# A nanobody against an anti-sigma factor antagonist

The target is an anti-sigma factor antagonist from an Acidobacteriota bacterium.

Target sequence: MARRHTRLTPKLRGNSVPLSLTACAVGSVTIIRCSGRIVTGAEADGLRRHVSTLLPDCRDIVLHLGSVAFIDSTGMGTLARLLTSARRCGGDVKLCNVTGEILKVLHITRLNTLFQIHESEEAAVSSFSQGMPGRRVARV

Starting nanobody, numbered sequentially along the chain: EVQLVESGGGLVQAGGSLGLSCSASGLIDDIEYMGWYRQAPGKQREFVARIYSTGFKIYADTVKGRFTISRDNAKNTVYLQMNSLKPEDTAVYYCSSKTYSRREYWGQGTLVTVSS

This is the structural model for those sequences.
Amino acid sequence: MARRHTRLTPKLRGNSVPLSLTACAVGSVTIIRCSGRIVTGAEADGLRRHVSTLLPDCRDIVLHLGSVAFIDSTGMGTLARLLTSARRCGGDVKLCNVTGEILKVLHITRLNTLFQIHESEEAAVSSFSQGMPGRRVARV
Amino acid sequence: EVQLVESGGGLVQAGGSLGLSCSASGLIDDIEYMGWYRQAPGKQREFVARIYSTGFKIYADTVKGRFTISRDNAKNTVYLQMNSLKPEDTAVYYCSSKTYSRREYWGQGTLVTVSS
């Protein structure tokens, strides 16, 4: 390897690192497990489209980012737009299993102050039932 | 308007398999998604699985890995393949659809009984 600095998480396109989404429901909460890259193009558009079609019926959403290798500026904007859309429906988008690299990007962009970030799916799901102290999230 | 007709319910032993189908007719081009709910005696109706017109699928966590939802667009039919059945899966299974205009439609239900 000729240069170590050029090996920082490269942006990949095409079929080598696509975004894959799988979803399951626990009660009123929809968990979307993301794998791959959340970047400009079909990846960010696909995430936006799928999550947007869940609203308003499925408004309590957990994004599992544990297998996400990279998020670019478009991907970060997509997450923020989805948060806003869910909150307009009376729900929320929460994150779980955020890796150190992705967590760094959230801090730099200050998005960590807008999202609830949980260590596990279970913690994120439970947070919808418990809500903020003194308030409960309504079940659908 | 959309009409939904389920079939395939019945009695099956624990560990066995059963397939359900739901045929849609009427204004089917407006269907955003179709899916399955179930209701056991004395319990609230609960979500089982859903498939969107885009092909996106969502499963209840309690059935993920055991149940598979699929669609045959040529027949306007949605299927639920249920494997590794447990007595806890005993319920009336309802097909449902939601349209882009936000109208909900329901089938009459089909009983699935899983005996131990």

Every binding verdict here, like every structure, comes from a computed prediction rather than a measurement.

## CDR2 and the target's strands

Does a mutant with glycine in place of Arg50, leucine in place of Phe56 and methionine in place of Ile58 bind less or more avidly than the starting baseline? Arg50 grazes target Cys58, Phe56 rests on target Leu21, Ala23 and His50, and Ile58 on target Ala23, Cys24, Thr30 and Leu54.

Prediction: Less avidly. No reliable pose emerges, so contacts cannot tell which swap is responsible.

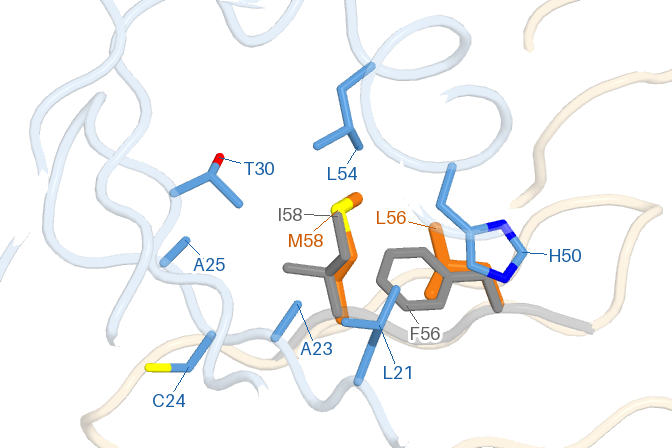
Leucine in place of Phe56 and methionine in place of Ile58, overlaid on the baseline pose, with old side chains gray, new ones orange and target residues, including Ala23 and His50, blue. Dashes in these pictures mark polar contacts in a single prediction; some don't hold up in repeat predictions, and the text doesn't count them.

Should aspartate in place of Glu32 with tyrosine in place of Phe56 be a priority? Glu32 only brushes target Thr53, while Phe56 lies against target Leu21, Ala23 and His50.

Prediction: No, binding falls. The mutant's placement is uncertain. A hydroxyl may suit the largely nonpolar patch poorly, but the shorter acid could also matter.

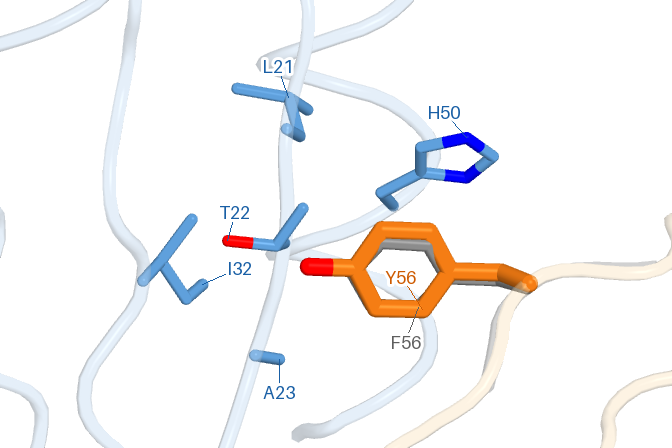
Tyrosine in place of Phe56, overlaid on the baseline pose near target Leu21, Ala23 and His50.

Suppose the binder has tyrosine in place of Ile58 and tryptophan in place of Tyr59. Is that an upgrade? Ile58 contacts target Ala23, Cys24, Thr30 and Leu54, and Tyr59 pairs backbones with target Ala25.

Prediction: No, a downgrade. There is no dependable pose, though two larger side chains might crowd the target's strand.

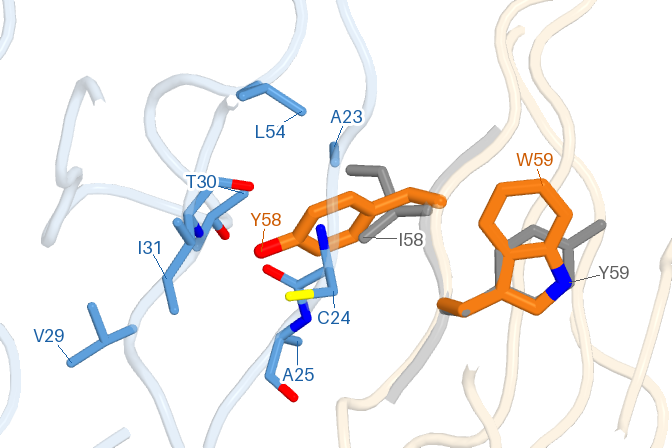
Tyrosine in place of Ile58 and tryptophan in place of Tyr59, overlaid on the baseline pose near target Ala23, Ala25 and Thr30.

## CDR1, CDR2 and the end of the target's helix

Does a mutant with glutamine in place of Glu32, which just reaches target Thr53, retain less affinity than the baseline?

Prediction: No, it holds far more, and becomes the baseline. Gln32 hydrogen-bonds to the backbone of target Thr53. The likely reason is that an amide can donate to carbonyls at the helix end, as a carboxylate cannot. Removing negative charge near target Asp57 may also help.

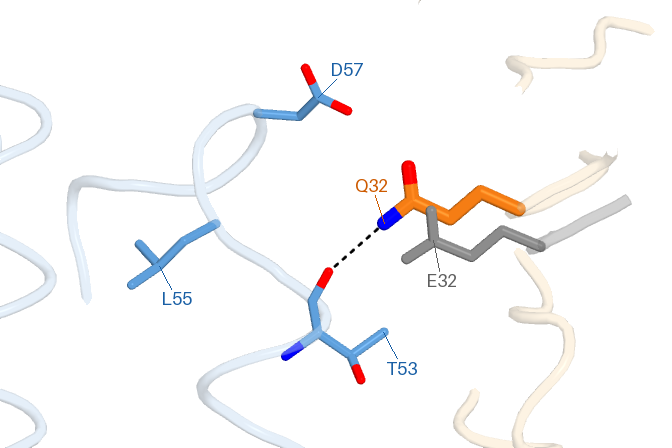
Glutamine in place of Glu32, with target Thr53, Leu55 and Asp57.

With asparagine in place of Tyr33, aspartate in place of Phe56 and phenylalanine in place of Ile58, is the binder stronger or weaker? Tyr33 hydrogen-bonds to target Asp57, while Phe56 and Ile58 together cover target Ala23, Cys24, Thr30, His50 and Leu54.

Prediction: Far weaker. The mutant cannot be placed reliably. Burying a charge on that patch is plausibly costly, though any of the swaps could contribute.

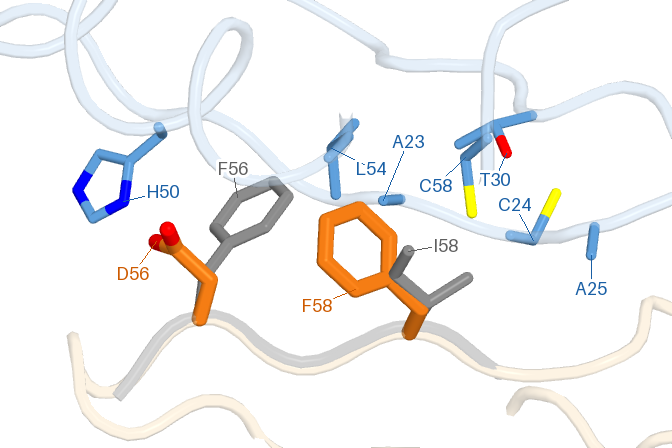
Aspartate in place of Phe56 and phenylalanine in place of Ile58, overlaid on the baseline pose near target Ala23, His50 and Leu54.

What is the verdict on arginine in place of Gln32, valine in place of Met34 and phenylalanine in place of Tyr52? Gln32 bonds to target Thr53's backbone, Met34 has no lasting contact, and Tyr52 leans on target Thr53 and Leu54.

Prediction: Unfavourable; binding goes down. Arg32 bonds to the backbones of target Thr53 and Leu55 and forms a salt bridge with target Asp57, while binder Arg102 loses its own. The arginines may compete for one acid. Contacts at the other swapped positions are unchanged.

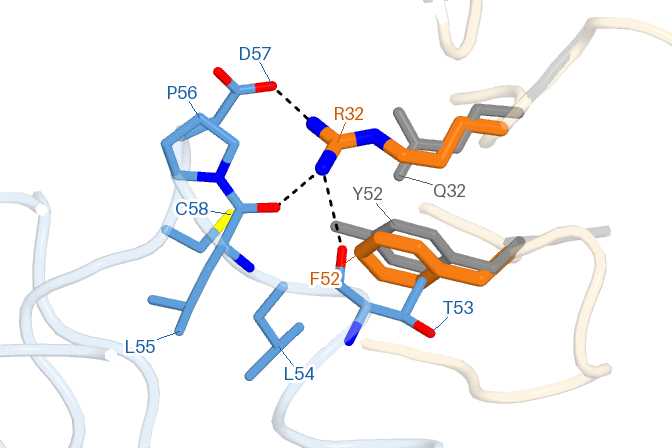
Arginine in place of Gln32 and phenylalanine in place of Tyr52, with target Thr53 through Cys58.

## CDR2 across helix and strand

Does a mutant with aspartate in place of Ser53 and histidine in place of Tyr59 bind less or more avidly? Ser53 has no persistent contact, and Tyr59 pairs backbones with target Ala23 and Ala25.

Prediction: More avidly, and both swaps join the baseline. Binder Asp53 finds no regular partner, and His59 keeps only the bond to target Ala25. These contacts do not explain the gain.

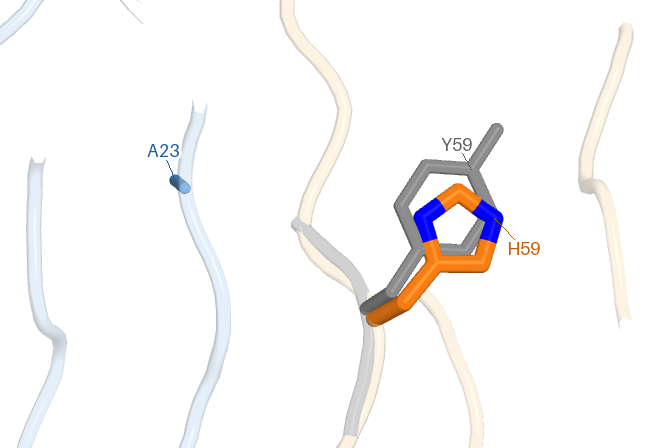
Histidine in place of Tyr59, with target Ala23.

Should phenylalanine in place of Tyr52, on its own, be a priority? The tyrosine sits against target Thr53 and Leu54.

Prediction: Yes, binding rises, and the swap is kept. Phe52 has the same partners. Binder Gln32 adds a bond to target Leu55's backbone, binder Tyr33 settles against target Asp57, and binder Thr54 against target Thr53. Dropping the hydroxyl may let the loops sit closer.

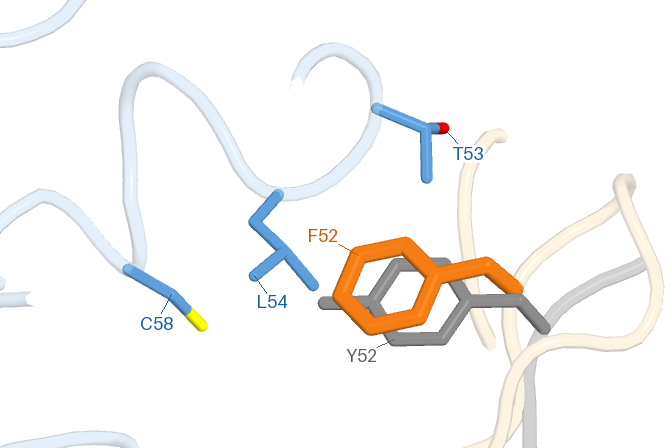
Phenylalanine in place of Tyr52, with target Thr53, Leu54 and Cys58.

Suppose leucine goes in place of Ile58, which now touches target Cys24, Ala25 and Thr30. Is that an upgrade?

Prediction: No, a large downgrade. Leu58 keeps those partners and adds target Ala23, so the contacts leave the loss unexplained. Its different branching may fit poorly among its present neighbours.

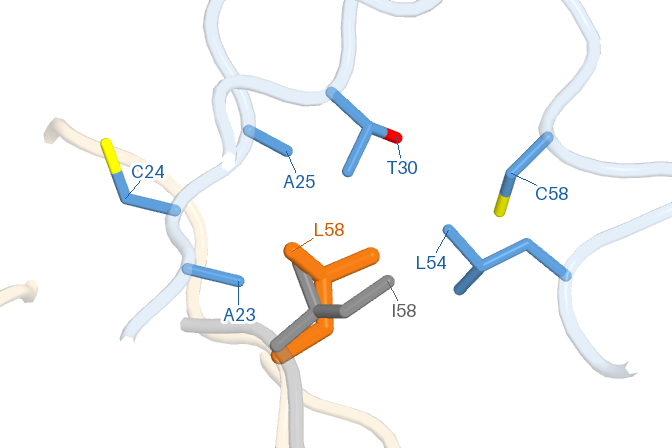
Leucine in place of Ile58, with target Ala23, Cys24, Ala25 and Thr30.

## CDR1 and CDR3 at the target's loop

Does a mutant with asparagine in place of Tyr33 and glutamine in place of Arg102 retain less affinity? Tyr33 touches and hydrogen-bonds to target Asp57. Arg102 forms a salt bridge with that acid and rests on target Pro56.

Prediction: Yes, far less. The binder shifts to another pose, with Asn33 bonding to target Thr53 and Gln102 skimming target Ser52. The old pair probably helps anchor it at target Asp57.

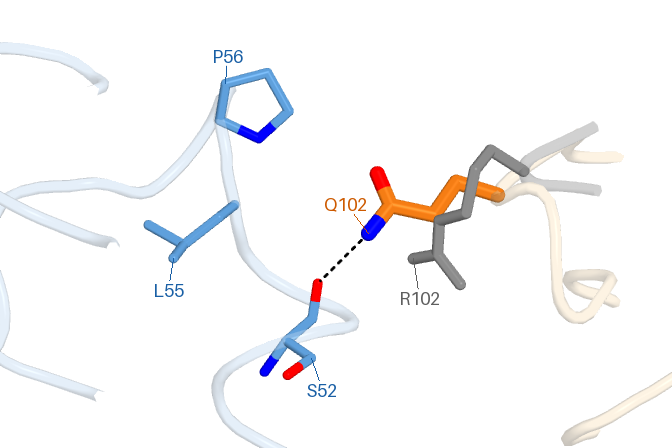
Glutamine in place of Arg102, with the baseline overlaid on the mutant's pose near target Ser52, Leu55 and Pro56.

With valine in place of Gln32 and tryptophan in place of Arg102, is the binder stronger or weaker? Gln32 bonds to the target backbone at Thr53 and Leu55, and Arg102 engages target Pro56 and Asp57.

Prediction: Much weaker. No trustworthy pose appears. Valine's side chain cannot hydrogen-bond and tryptophan has no charge, so both polar anchors are probably lost.

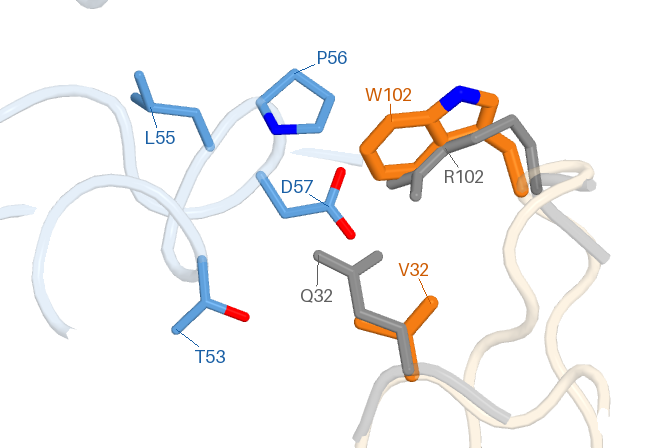
Valine in place of Gln32 and tryptophan in place of Arg102, overlaid on the baseline pose near target Thr53, Pro56 and Asp57.

## The strand-facing edge of CDR2

What is the verdict on leucine in place of Phe56, proline in place of Lys57 and leucine in place of Ile58? Phe56 spans target Leu21, Ala23, Ile32, His50 and Leu54. Lys57 grazes target Ala23, and Ile58 meets target Cys24, Ala25 and Thr30.

Prediction: Favourable; binding goes up, and this mutant becomes the baseline. Leu56 touches target Ala23 and His50, Pro57 still only grazes target Ala23, and Leu58 adds that alanine to its partners. Binder Asp53 now hydrogen-bonds to target Thr53, binder Thr54 meets target His50, and binder Lys64 meets target Cys24. Since Leu58 alone is predicted to hurt, its smaller neighbour or the stiff proline may let this segment settle differently.

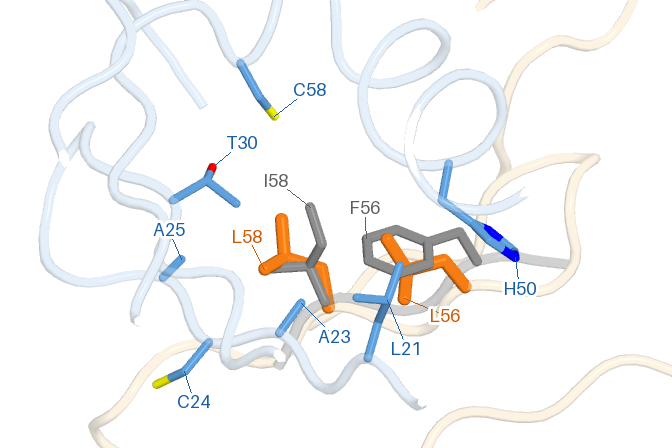
Leucine in place of both Phe56 and Ile58, with target Ala23, Cys24, Thr30 and His50.

Does a mutant with glutamate in place of His59 and glutamine in place of Tyr100 bind less or more avidly? His59 pairs backbones with target Ala25, and Tyr100 hydrogen-bonds to target Thr53.

Prediction: About equally avidly, so the baseline stays. Glu59 keeps the backbone bond, while Gln100 has no lasting contact. Binder Lys64 gains a bond to target Ala23's backbone and no longer sits near the like charge of target Arg33. Gains and losses may cancel.

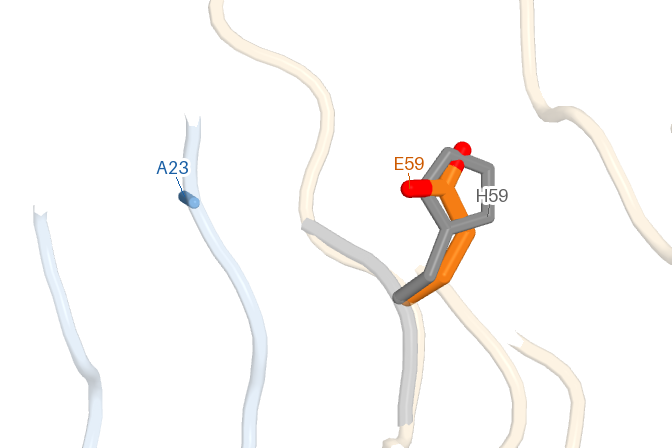
Glutamate in place of His59, with target Ala23.

## Along the target's helix

Should leucine in place of Gln32 be a priority? The glutamine bonds to the backbones of target Thr53 and Leu55.

Prediction: No, binding falls sharply. The pose is unresolved. Leucine has similar bulk but no amide, which suggests that hydrogen bonding is what matters here.

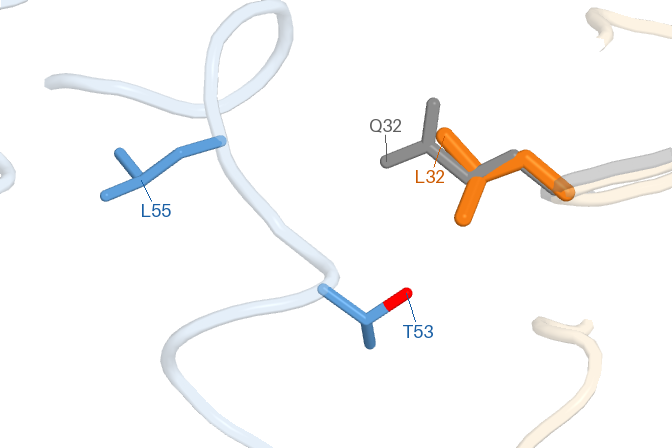
Leucine in place of Gln32, overlaid on the baseline pose near target Thr53 and Leu55.

Suppose glycine goes in place of Leu56, which rests on target Ala23 and His50. Is that an upgrade?

Prediction: No, a severe downgrade. The mutant finds no convincing position. Glycine probably leaves a gap between strand and helix, and may loosen the binder's backbone.

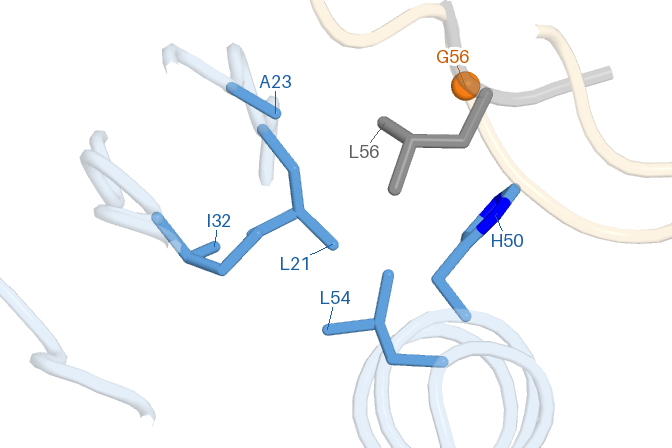
Glycine in place of Leu56, overlaid on the baseline pose near target Ala23, His50 and Leu54.

Does a mutant with phenylalanine in place of Leu56, against the same target Ala23 and His50, retain less affinity?

Prediction: Yes, it retains less. The ring also reaches target Leu21 and Leu54, but binder Asp53 and Tyr100 lose their bonds to target Thr53, and binder Thr54 no longer presses against target His50. The extra bulk may prop the binder away from the helix.

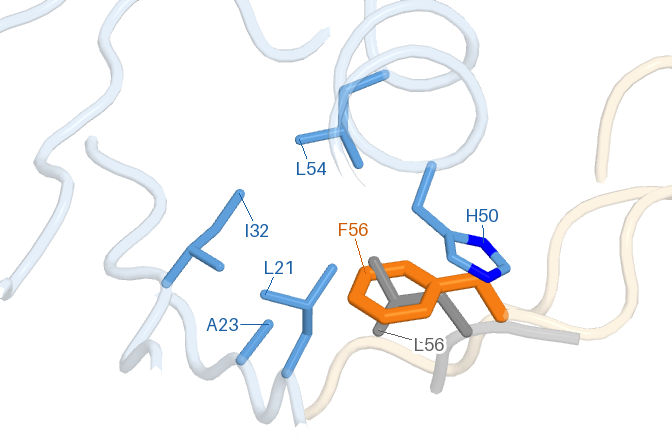
Phenylalanine in place of Leu56, with target Leu21, Ala23, His50 and Leu54.

With serine in place of Thr54 and tyrosine in place of His59, is the binder stronger or weaker? Thr54 lies against target Arg49, His50 and Thr53 and hydrogen-bonds to that histidine. His59 pairs backbones with target Ala25.

Prediction: Far weaker. Ser54 still bonds to target His50 and gains a backbone bond to target Arg49, but rests only on target Thr53. Tyr59 keeps the backbone pairing. Binder Asp61 loses contact with target Val26, and binder Arg102 with target Pro56. Threonine's methyl may help seat the binder, though the swaps' effects cannot be separated.

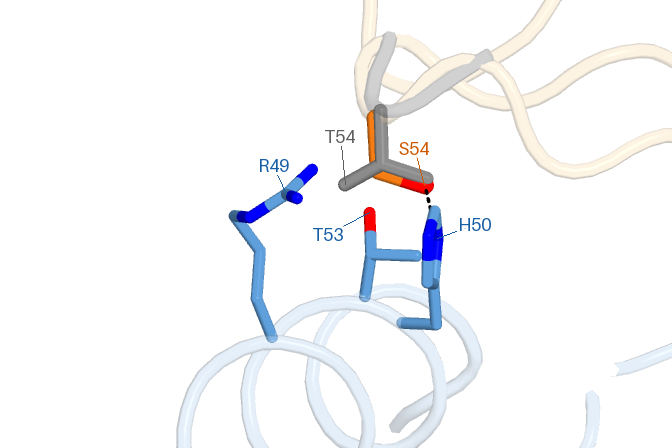
Serine in place of Thr54, with target Arg49, His50 and Thr53.

## The whole interface

The best design carries Gln32, Phe52, Asp53, Leu56, Pro57, Leu58 and His59. Its interface is modelled with confidence, and it is predicted to bind far better than the starting nanobody.

Final sequence: EVQLVESGGGLVQAGGSLGLSCSASGLIDDIQYMGWYRQAPGKQREFVARIFDTGLPLHADTVKGRFTISRDNAKNTVYLQMNSLKPEDTAVYYCSSKTYSRREYWGQGTLVTVSS

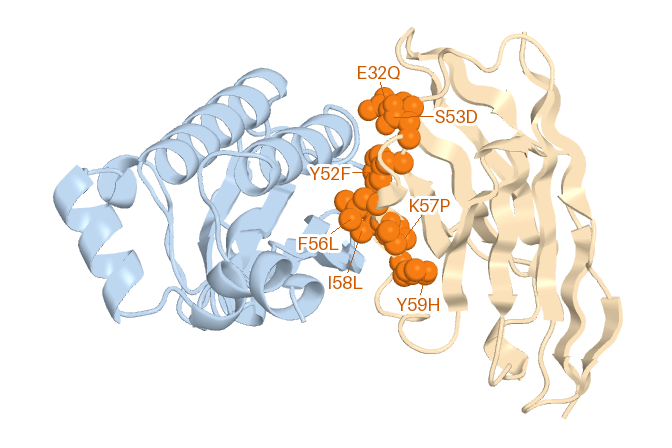
The final complex, with the target pale blue, the binder pale orange and side chains that differ from the start as orange spheres.

At the target's helix end and loop, the predictions favour polar partners: binder Gln32 for the backbone of target Thr53 and Leu55, and binder Tyr33, Lys98 and Arg102 around target Asp57. Along the helix, they favour phenylalanine over tyrosine at binder position 52, with binder Asp53 and Thr54 supplying hydrogen bonds.

On the strand side, they favour a medium hydrophobic side chain at binder position 56, where leucine beats both glycine and phenylalanine alongside Pro57 and Leu58. Binder position 58 appears to want a branched aliphatic residue matched to its neighbours. Binder positions 59 and 61 hold target Ala25 through their backbones.

The predictions argue against an acidic or nonpolar residue at binder position 32, stripping away the partners of target Asp57, emptying binder position 56, or introducing binder Leu58 by itself.